# Nanobody changes against a dinitrogenase iron-molybdenum cofactor biosynthesis domain

The target is a dinitrogenase iron-molybdenum cofactor biosynthesis domain-containing protein from Heliobacteriaceae.

Target sequence: MSILAIPVEGAQVCDHFGHSKSFAFIRLEDGKIVNQEILPTPTMQNRHEEFPLWFSSKQVDAVIVVRIGGGVYKTLKQKGMEIFKTSPASLEEAVQRFVQNTLDKVQEDELVSCGHKHH

Starting nanobody, numbered sequentially along the chain: DVQLQASGGGSVQAGGSLRLSCVASQNILSSYSMGWYRQVPGSQRERVALINDEVIVYAGSVEGRFTISRDNAKNSIYLQMNNLKPEDSAVYYCRAGNYRSYWGQGTQVTVSS

Modelled complex:
Amino acid sequence: MSILAIPVEGAQVCDHFGHSKSFAFIRLEDGKIVNQEILPTPTMQNRHEEFPLWFSSKQVDAVIVVRIGGGVYKTLKQKGMEIFKTSPASLEEAVQRFVQNTLDKVQEDELVSCGHKHH
Amino acid sequence: DVQLQASGGGSVQAGGSLRLSCVASQNILSSYSMGWYRQVPGSQRERVALINDEVIVYAGSVEGRFTISRDNAKNSIYLQMNNLKPEDSAVYYCRAGNYRSYWGQGTQVTVSS
Repeated sequence: MSILAIPVEGAQVCDHFGHSKSFAFIRLEDGKIVNQEILPTPTMQNRHEEFPLWFSSKQVDAVIVVRIGGGVYKTLKQKGMEIFKTSPASLEEAVQRFVQNTLDKVQEDELVSCGHKHH
Repeated sequence: DVQLQASGGGSVQAGGSLRLSCVASQNILSSYSMGWYRQVPGSQRERVALINDEVIVYAGSVEGRFTISRDNAKNSIYLQMNNLKPEDSAVYYCRAGNYRSYWGQGTQVTVSS
């Protein structure tokens, strides 16, 4: 059993983790979706502290993102979550890529260029 | 195809200690987040402790009393449980997780007053 958190906008993975209006929480058993819940992102005063608490309350094991800021990356990792990156995709595609083990983990050193103007 | 074998459960008085062990059938500890979970009848399994290459995390109810560790050479993780309380009574499971989850057989821990 694995629980994923994924920022979404409609049926698509949202490119902007920290500004996503909604998150999908996906429960997987043996590579199959057994539960899906889409919840609005709560109002947060400190995203670096509050995202990890919210995801921990949902027992999240892994997060799938297109992009993520280094601060929230670090605090999620400190709670034992793994963070995977995907190219832009639908929610369904992103989950299938995770199940098929085709997503790379986000590494801390690739976030060292935070503030790079190209993104 | 990954098999986990948990052992070390038993009955103890409150304030006692137990050490749980979980042996993996393959050399996976560096590739997986390893953890201990517990379940009482009628409830969901809850994570007690997790260890991976970067962090160790505990549930608040066990922090300071339980210690997770691993021995990569033996493909094993351990849970040292000190100052046990009756509310720690549960079936304990080990888990290996990354893209898939593998679960060990449960081992019963019973703490009497």

All structures and effects on binding are computed predictions, not measurements.

## CDR3 and its neighbouring loops

The first candidate, R95Y/Y99F, has lower predicted affinity than the starting design, which remains the current lead. In CDR3, it trades a positive charge for an aromatic ring and removes the hydroxyl of binder Tyr99. Neither design is placed reliably on the target, so contacts cannot explain the difference.

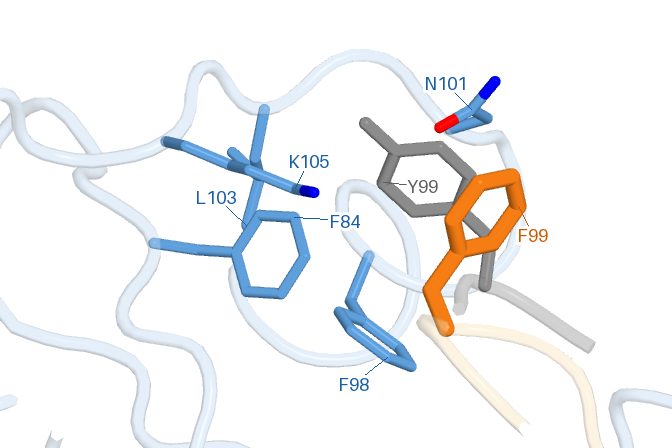
Y99F with target Phe84, Phe98 and Asn101; close-ups show the old side chain in gray, the new in orange and target residues in blue. Throughout, dashed lines are the polar contacts of just the one model drawn; the description keeps to bonds found in a majority of the models.

With S33D in place, predicted binding falls. A small hydroxyl side chain in CDR1 becomes a negatively charged one, and the binder's position stays uncertain.

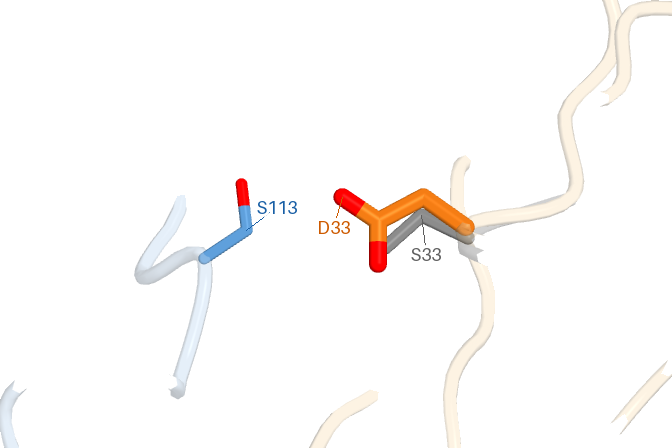
S33D with target Ser113, the old binder laid onto the new pose.

According to the prediction, L50F/Y99F binds worse than the current lead. Phenylalanine replaces a branched aliphatic residue in CDR2 and a tyrosine in CDR3, but no dependable interface forms around either ring.

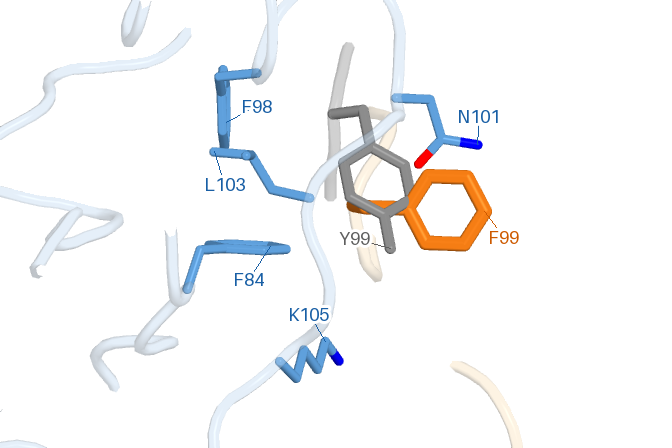
Y99F with target Phe84, Phe98, Asn101, Leu103 and Lys105.

With S33W/R95D, computed affinity drops. The pair adds a bulky indole to CDR1 and reverses a charge in CDR3, leaving the binding mode unresolved.

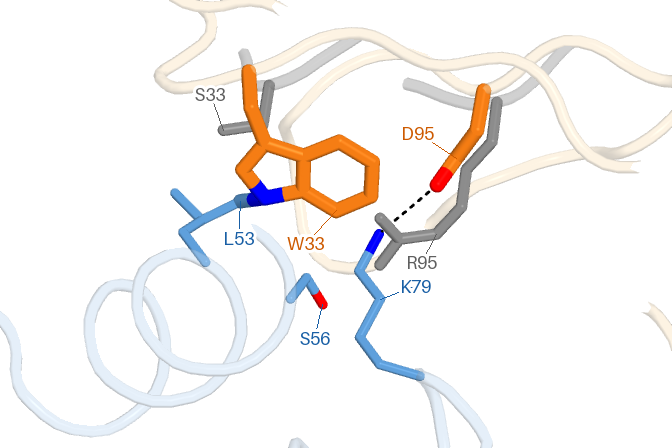
S33W/R95D with target Leu53, Ser56 and Lys79, the old binder laid onto the new pose.

## CDR2 positions 50 and 55

If L50M were made, binding would be expected to suffer. Methionine keeps this CDR2 position hydrophobic while adding length and flexibility, but the modelled complex is too uncertain to show why that is unfavorable.

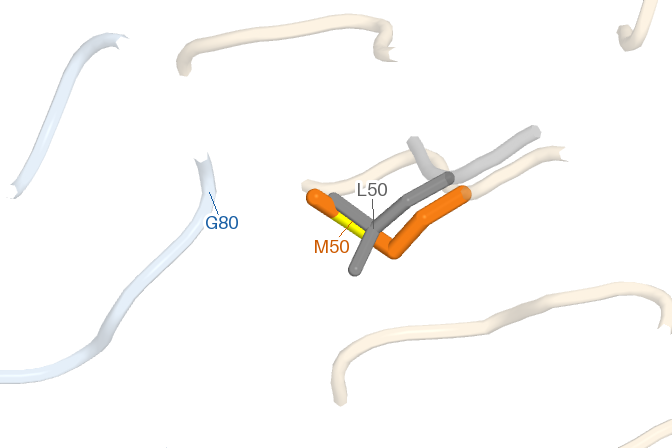
L50M with target Gly80.

The computed verdict on V55Y is reduced binding. A compact CDR2 valine gives way to a large ring capable of hydrogen bonding, and the binder still has no clear docking site.

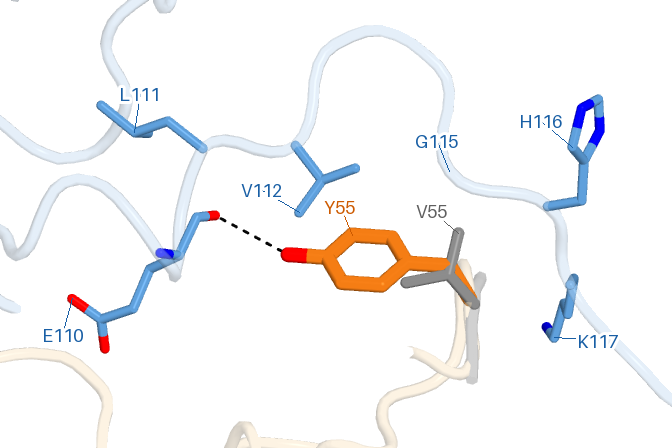
V55Y with target Glu110, Leu111, Val112 and His116, the old binder laid onto the new pose.

## CDR1 and CDR3

The predicted affinity of S33H is lower than that of the current lead. Histidine offers CDR1 a ring that can donate or accept hydrogen bonds, but no partner can be assigned with confidence.

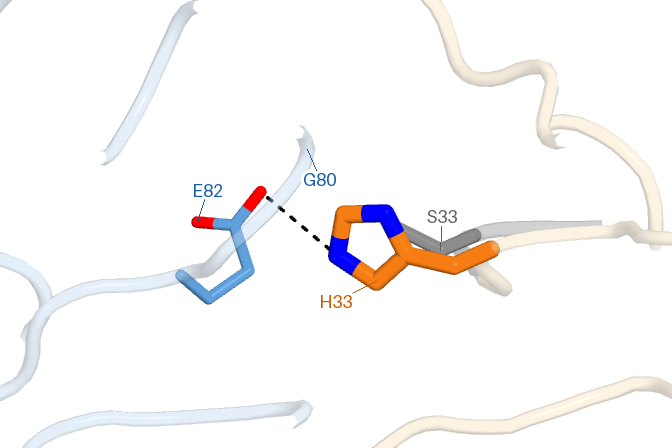
S33H with target Gly80 and Glu82.

With R95N/N98F in place, modelled binding weakens. CDR3 loses a positive charge at one position and swaps an amide for a hydrophobic ring at another, with no trustworthy contacts to interpret.

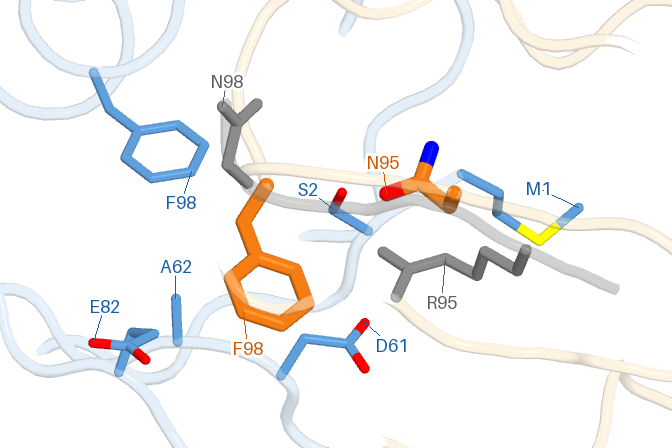
R95N/N98F with target Met1, Ser2, Asp61, Glu82 and Phe98.

The prediction has S33T/Y99K binding less well than the current lead. Threonine adds a methyl group in CDR1 and lysine replaces a CDR3 ring with a flexible cation; the binder's orientation remains in doubt.

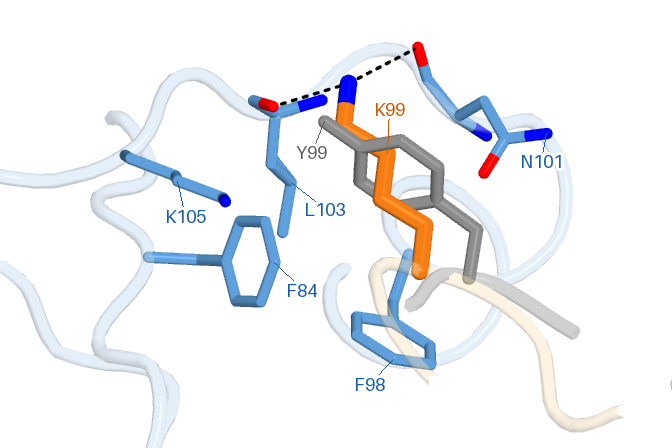
Y99K with target Phe84, Phe98, Asn101 and Lys105.

## CDR2 positions 54 and 50

With E54P, predicted affinity falls. Proline removes a negative charge and restricts the CDR2 backbone, though the unsettled complex cannot reveal which effect matters.

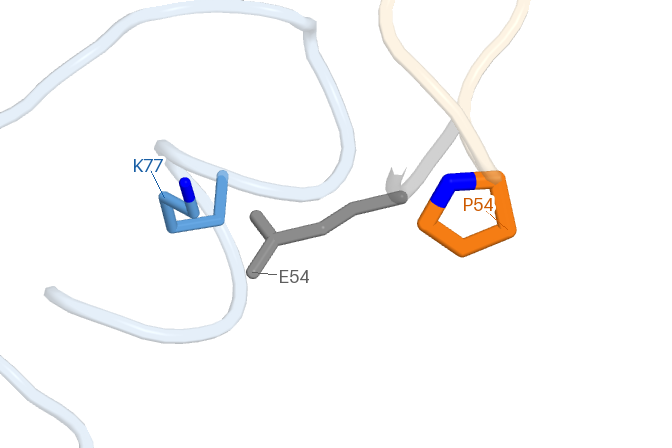
E54P with target Lys77.

Making E54N would probably compromise binding, according to the model. It removes the same charge without proline's constraint. Both results fit a preference for an acid at binder position 54, but no reliable contact supports that inference.

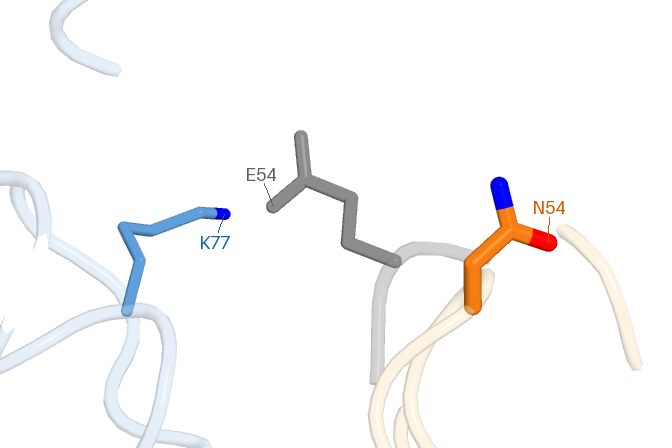
E54N with target Lys77.

For L50I, the predicted verdict is weaker binding. The change only moves a side-chain branch closer to the CDR2 backbone, and the loss has no clear structural explanation. The starting design is still the current lead.

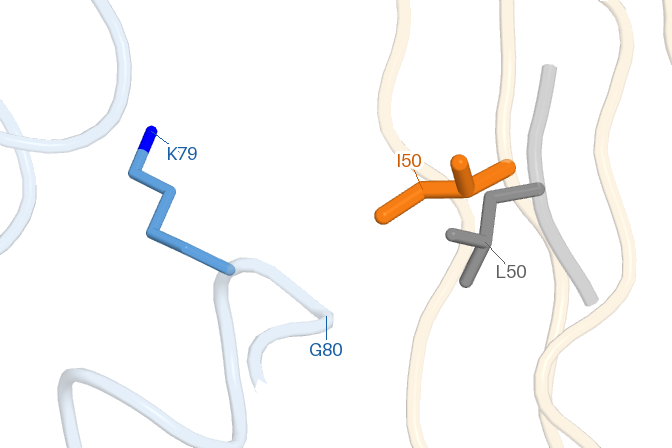
L50I with target Lys79 and Gly80.

## Positions across the three loops

The predicted affinity of S33N/G97F is far higher than that of the current lead. The binder now adopts a well-defined pose. In CDR1, Asn33 lies against target Glu82 and hydrogen bonds to it, while in CDR3, Phe97 rests on target Asp61.

Asparagine's amide is a suitable donor for a carboxylate, and phenylalanine supplies packing surface that glycine lacks. Either or both could account for the gain, since neither is tested alone. Both changes are carried forward in the new current lead.

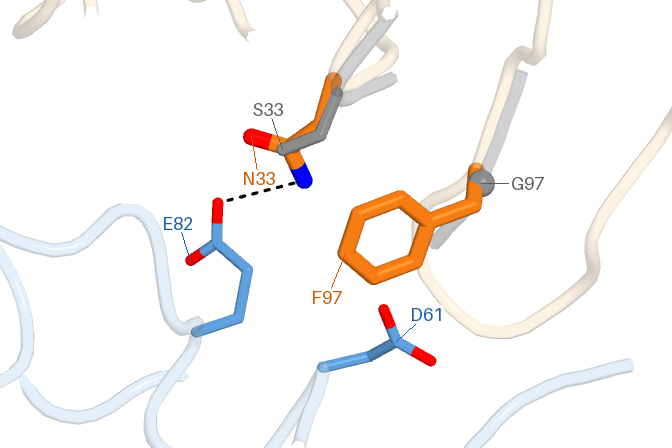
S33N/G97F with target Asp61 and Glu82.

With V57F/Y99F in place, predicted binding falls sharply. In the current lead, CDR2 Val57 sits against target Lys79, and CDR3 Tyr99 against target Phe98 and Asn101. The candidate loses its defined pose. A ring may be too large for the valine's site, or the tyrosine hydroxyl may matter, but the pair does not separate these possibilities.

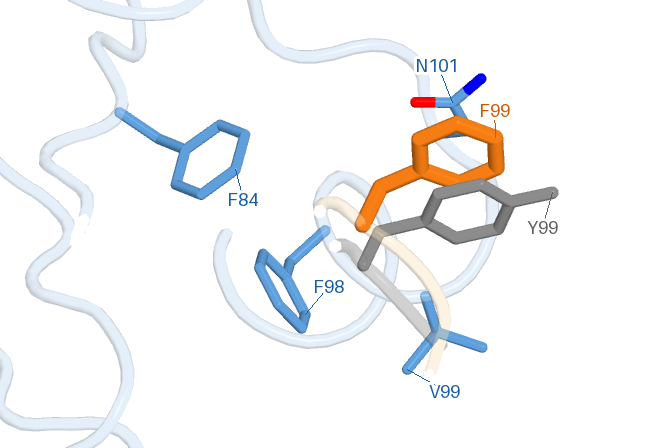
Y99F with target Phe84, Phe98, Val99 and Asn101.

According to the prediction, R95H/Y99L binds far worse than the current lead. Before the change, binder Arg95 forms a salt bridge with target Asp61 and hydrogen bonds to target Ser2 and the Met1 backbone. Afterwards, the binder cannot be placed reliably. Histidine, shorter and mostly neutral, probably cannot sustain that network, although replacing the ring of binder Tyr99 may also contribute.

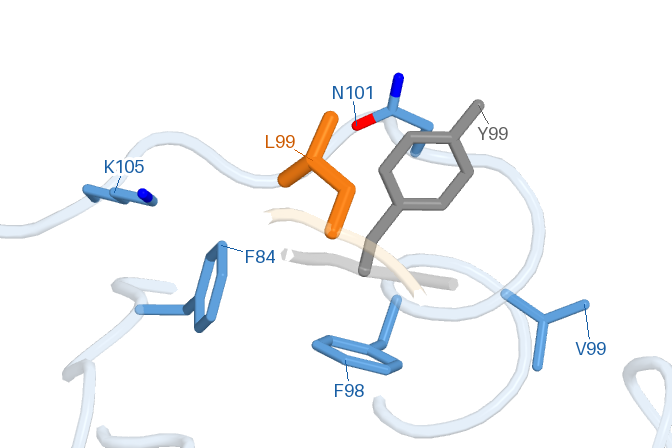
Y99L with target Phe84, Phe98, Val99, Asn101 and Lys105.

With S101M, computed affinity declines. CDR3 Ser101 only grazes target Met1 and Ser2, whereas methionine presses against target Ser2 and Asp61. Meanwhile, binder Arg95 loses its hydrogen bonds to target Ser2 and the Met1 backbone. The larger side chain seems to intrude on the arginine's site, gaining packing at the cost of more useful polar contacts.

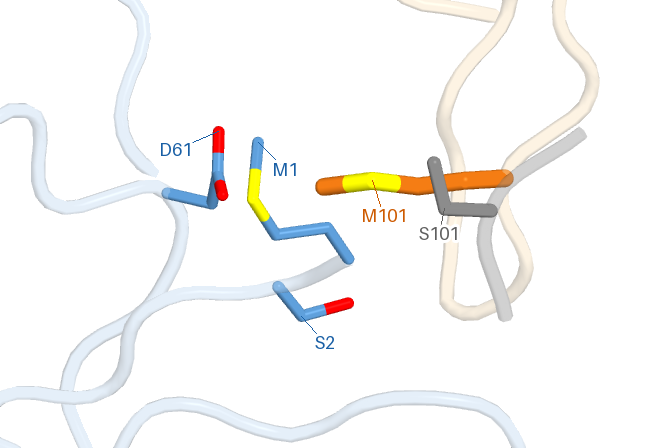
S101M with target Met1, Ser2 and Asp61.

If N33V/R95P were made, binding would be expected to suffer severely. Valine cannot reproduce the hydrogen bond from binder Asn33 to target Glu82, and proline cannot replace the bonds from binder Arg95 to target Met1, Ser2 and Asp61. No convincing pose remains, plausibly because both polar anchors go at once.

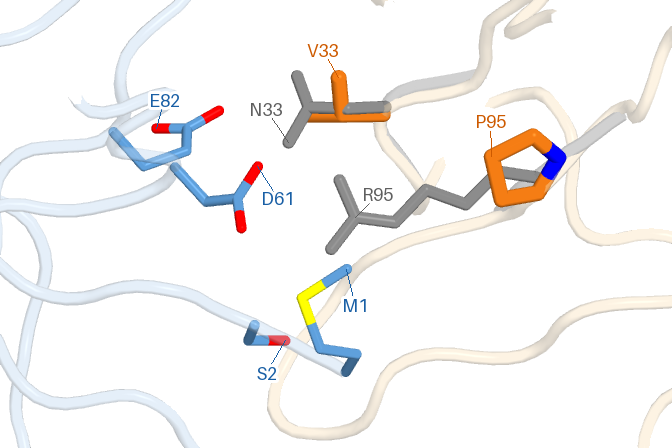
N33V/R95P with target Met1, Ser2, Asp61 and Glu82, the variant laid onto the earlier design's pose.

## The middle of CDR3

The computed verdict on Y99G is greatly improved binding. Binder Tyr99 leans on target Phe98 and Asn101, while glycine makes only glancing contact with target Phe84 and Phe98. The gains appear elsewhere: binder Asn33 adds a hydrogen bond to the backbone of target Gly80, and binder Ser101 adds one to target Ser2.

Removing the ring, or giving the loop glycine's backbone freedom, may let the binder seat more closely. Phenylalanine, leucine and lysine at this position offer no comparable relief, though each is tested only alongside another change. Y99G is kept in the current lead.

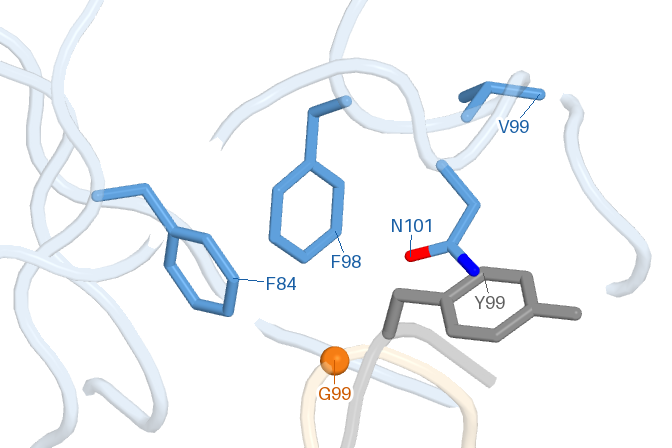
Y99G with target Phe84, Phe98, Val99 and Asn101.

The modelled affinity of F97R/N98Q is far lower than that of the current lead. Binder Phe97 covers target Asp61, Ala62 and Glu82. Arginine still lies against Asp61, and adds salt bridges to target Asp61 and Glu82 and hydrogen bonds to the target backbone at Asp61 and Gly80. Binder position 98 stays peripheral, brushing target Phe84 and Lys105 as asparagine, and Glu82 and Lys105 as glutamine.

Elsewhere, binder Glu54 gains a salt bridge with target Lys77, and the binder Gly99 backbone hydrogen bonds to target Glu82. However, binder Asn33 loses its hydrogen bonds to target Gly80 and Glu82. Arginine may displace it from those partners while paying a cost to bury its own charge, although an effect of N98Q cannot be excluded. New polar contacts alone do not ensure better predicted binding.

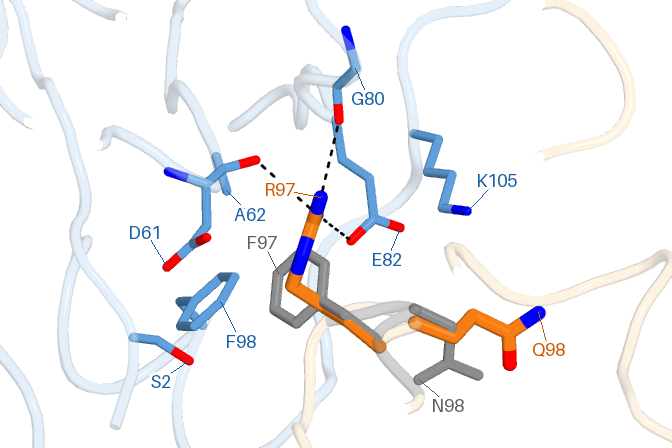
F97R/N98Q with target Asp61, Ala62, Gly80, Glu82 and Lys105.

## The interface as a whole

The best design overall is S33N/G97F/Y99G, which has a confidently modelled interface and is predicted to bind far better than the starting design.

Final sequence: DVQLQASGGGSVQAGGSLRLSCVASQNILSSYNMGWYRQVPGSQRERVALINDEVIVYAGSVEGRFTISRDNAKNSIYLQMNNLKPEDSAVYYCRAFNGRSYWGQGTQVTVSS

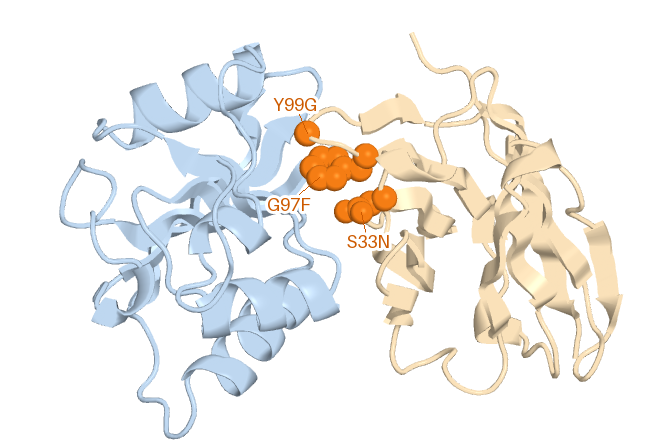
The whole final complex, with the target in pale blue, the binder in pale orange and side chains that differ from the start as orange spheres.

The predictions favor a binder that engages target Asp61, Glu82 and the N-terminus with side chains that do not compete for partners. At binder position 95, they favor arginine, whose long, charged side chain reaches target Asp61, Ser2 and the Met1 backbone. At position 33, they favor asparagine, whose amide bonds to target Glu82 and the Gly80 backbone. It is paired with a phenyl ring at position 97, lying across target Asp61, Ala62 and Glu82.

Around this core, small residues are preferred: glycine at binder position 99, and serine at 101 to hydrogen bond with target Ser2. The aliphatic CDR2 residues Leu50, Val55 and Val57 meet target Gly80, Gln78 and Lys79, respectively, and the backbone of framework Arg47 hydrogen bonds to target Gln59.

The predictions argue against bulk at binder positions 99 and 101. On the less direct evidence of paired changes, they also disfavor replacing binder Arg95 or Asn33, enlarging Val57, or putting arginine at position 97. Above all, they discourage new contacts that come at the expense of the hydrogen bonds made by binder Asn33 and Arg95.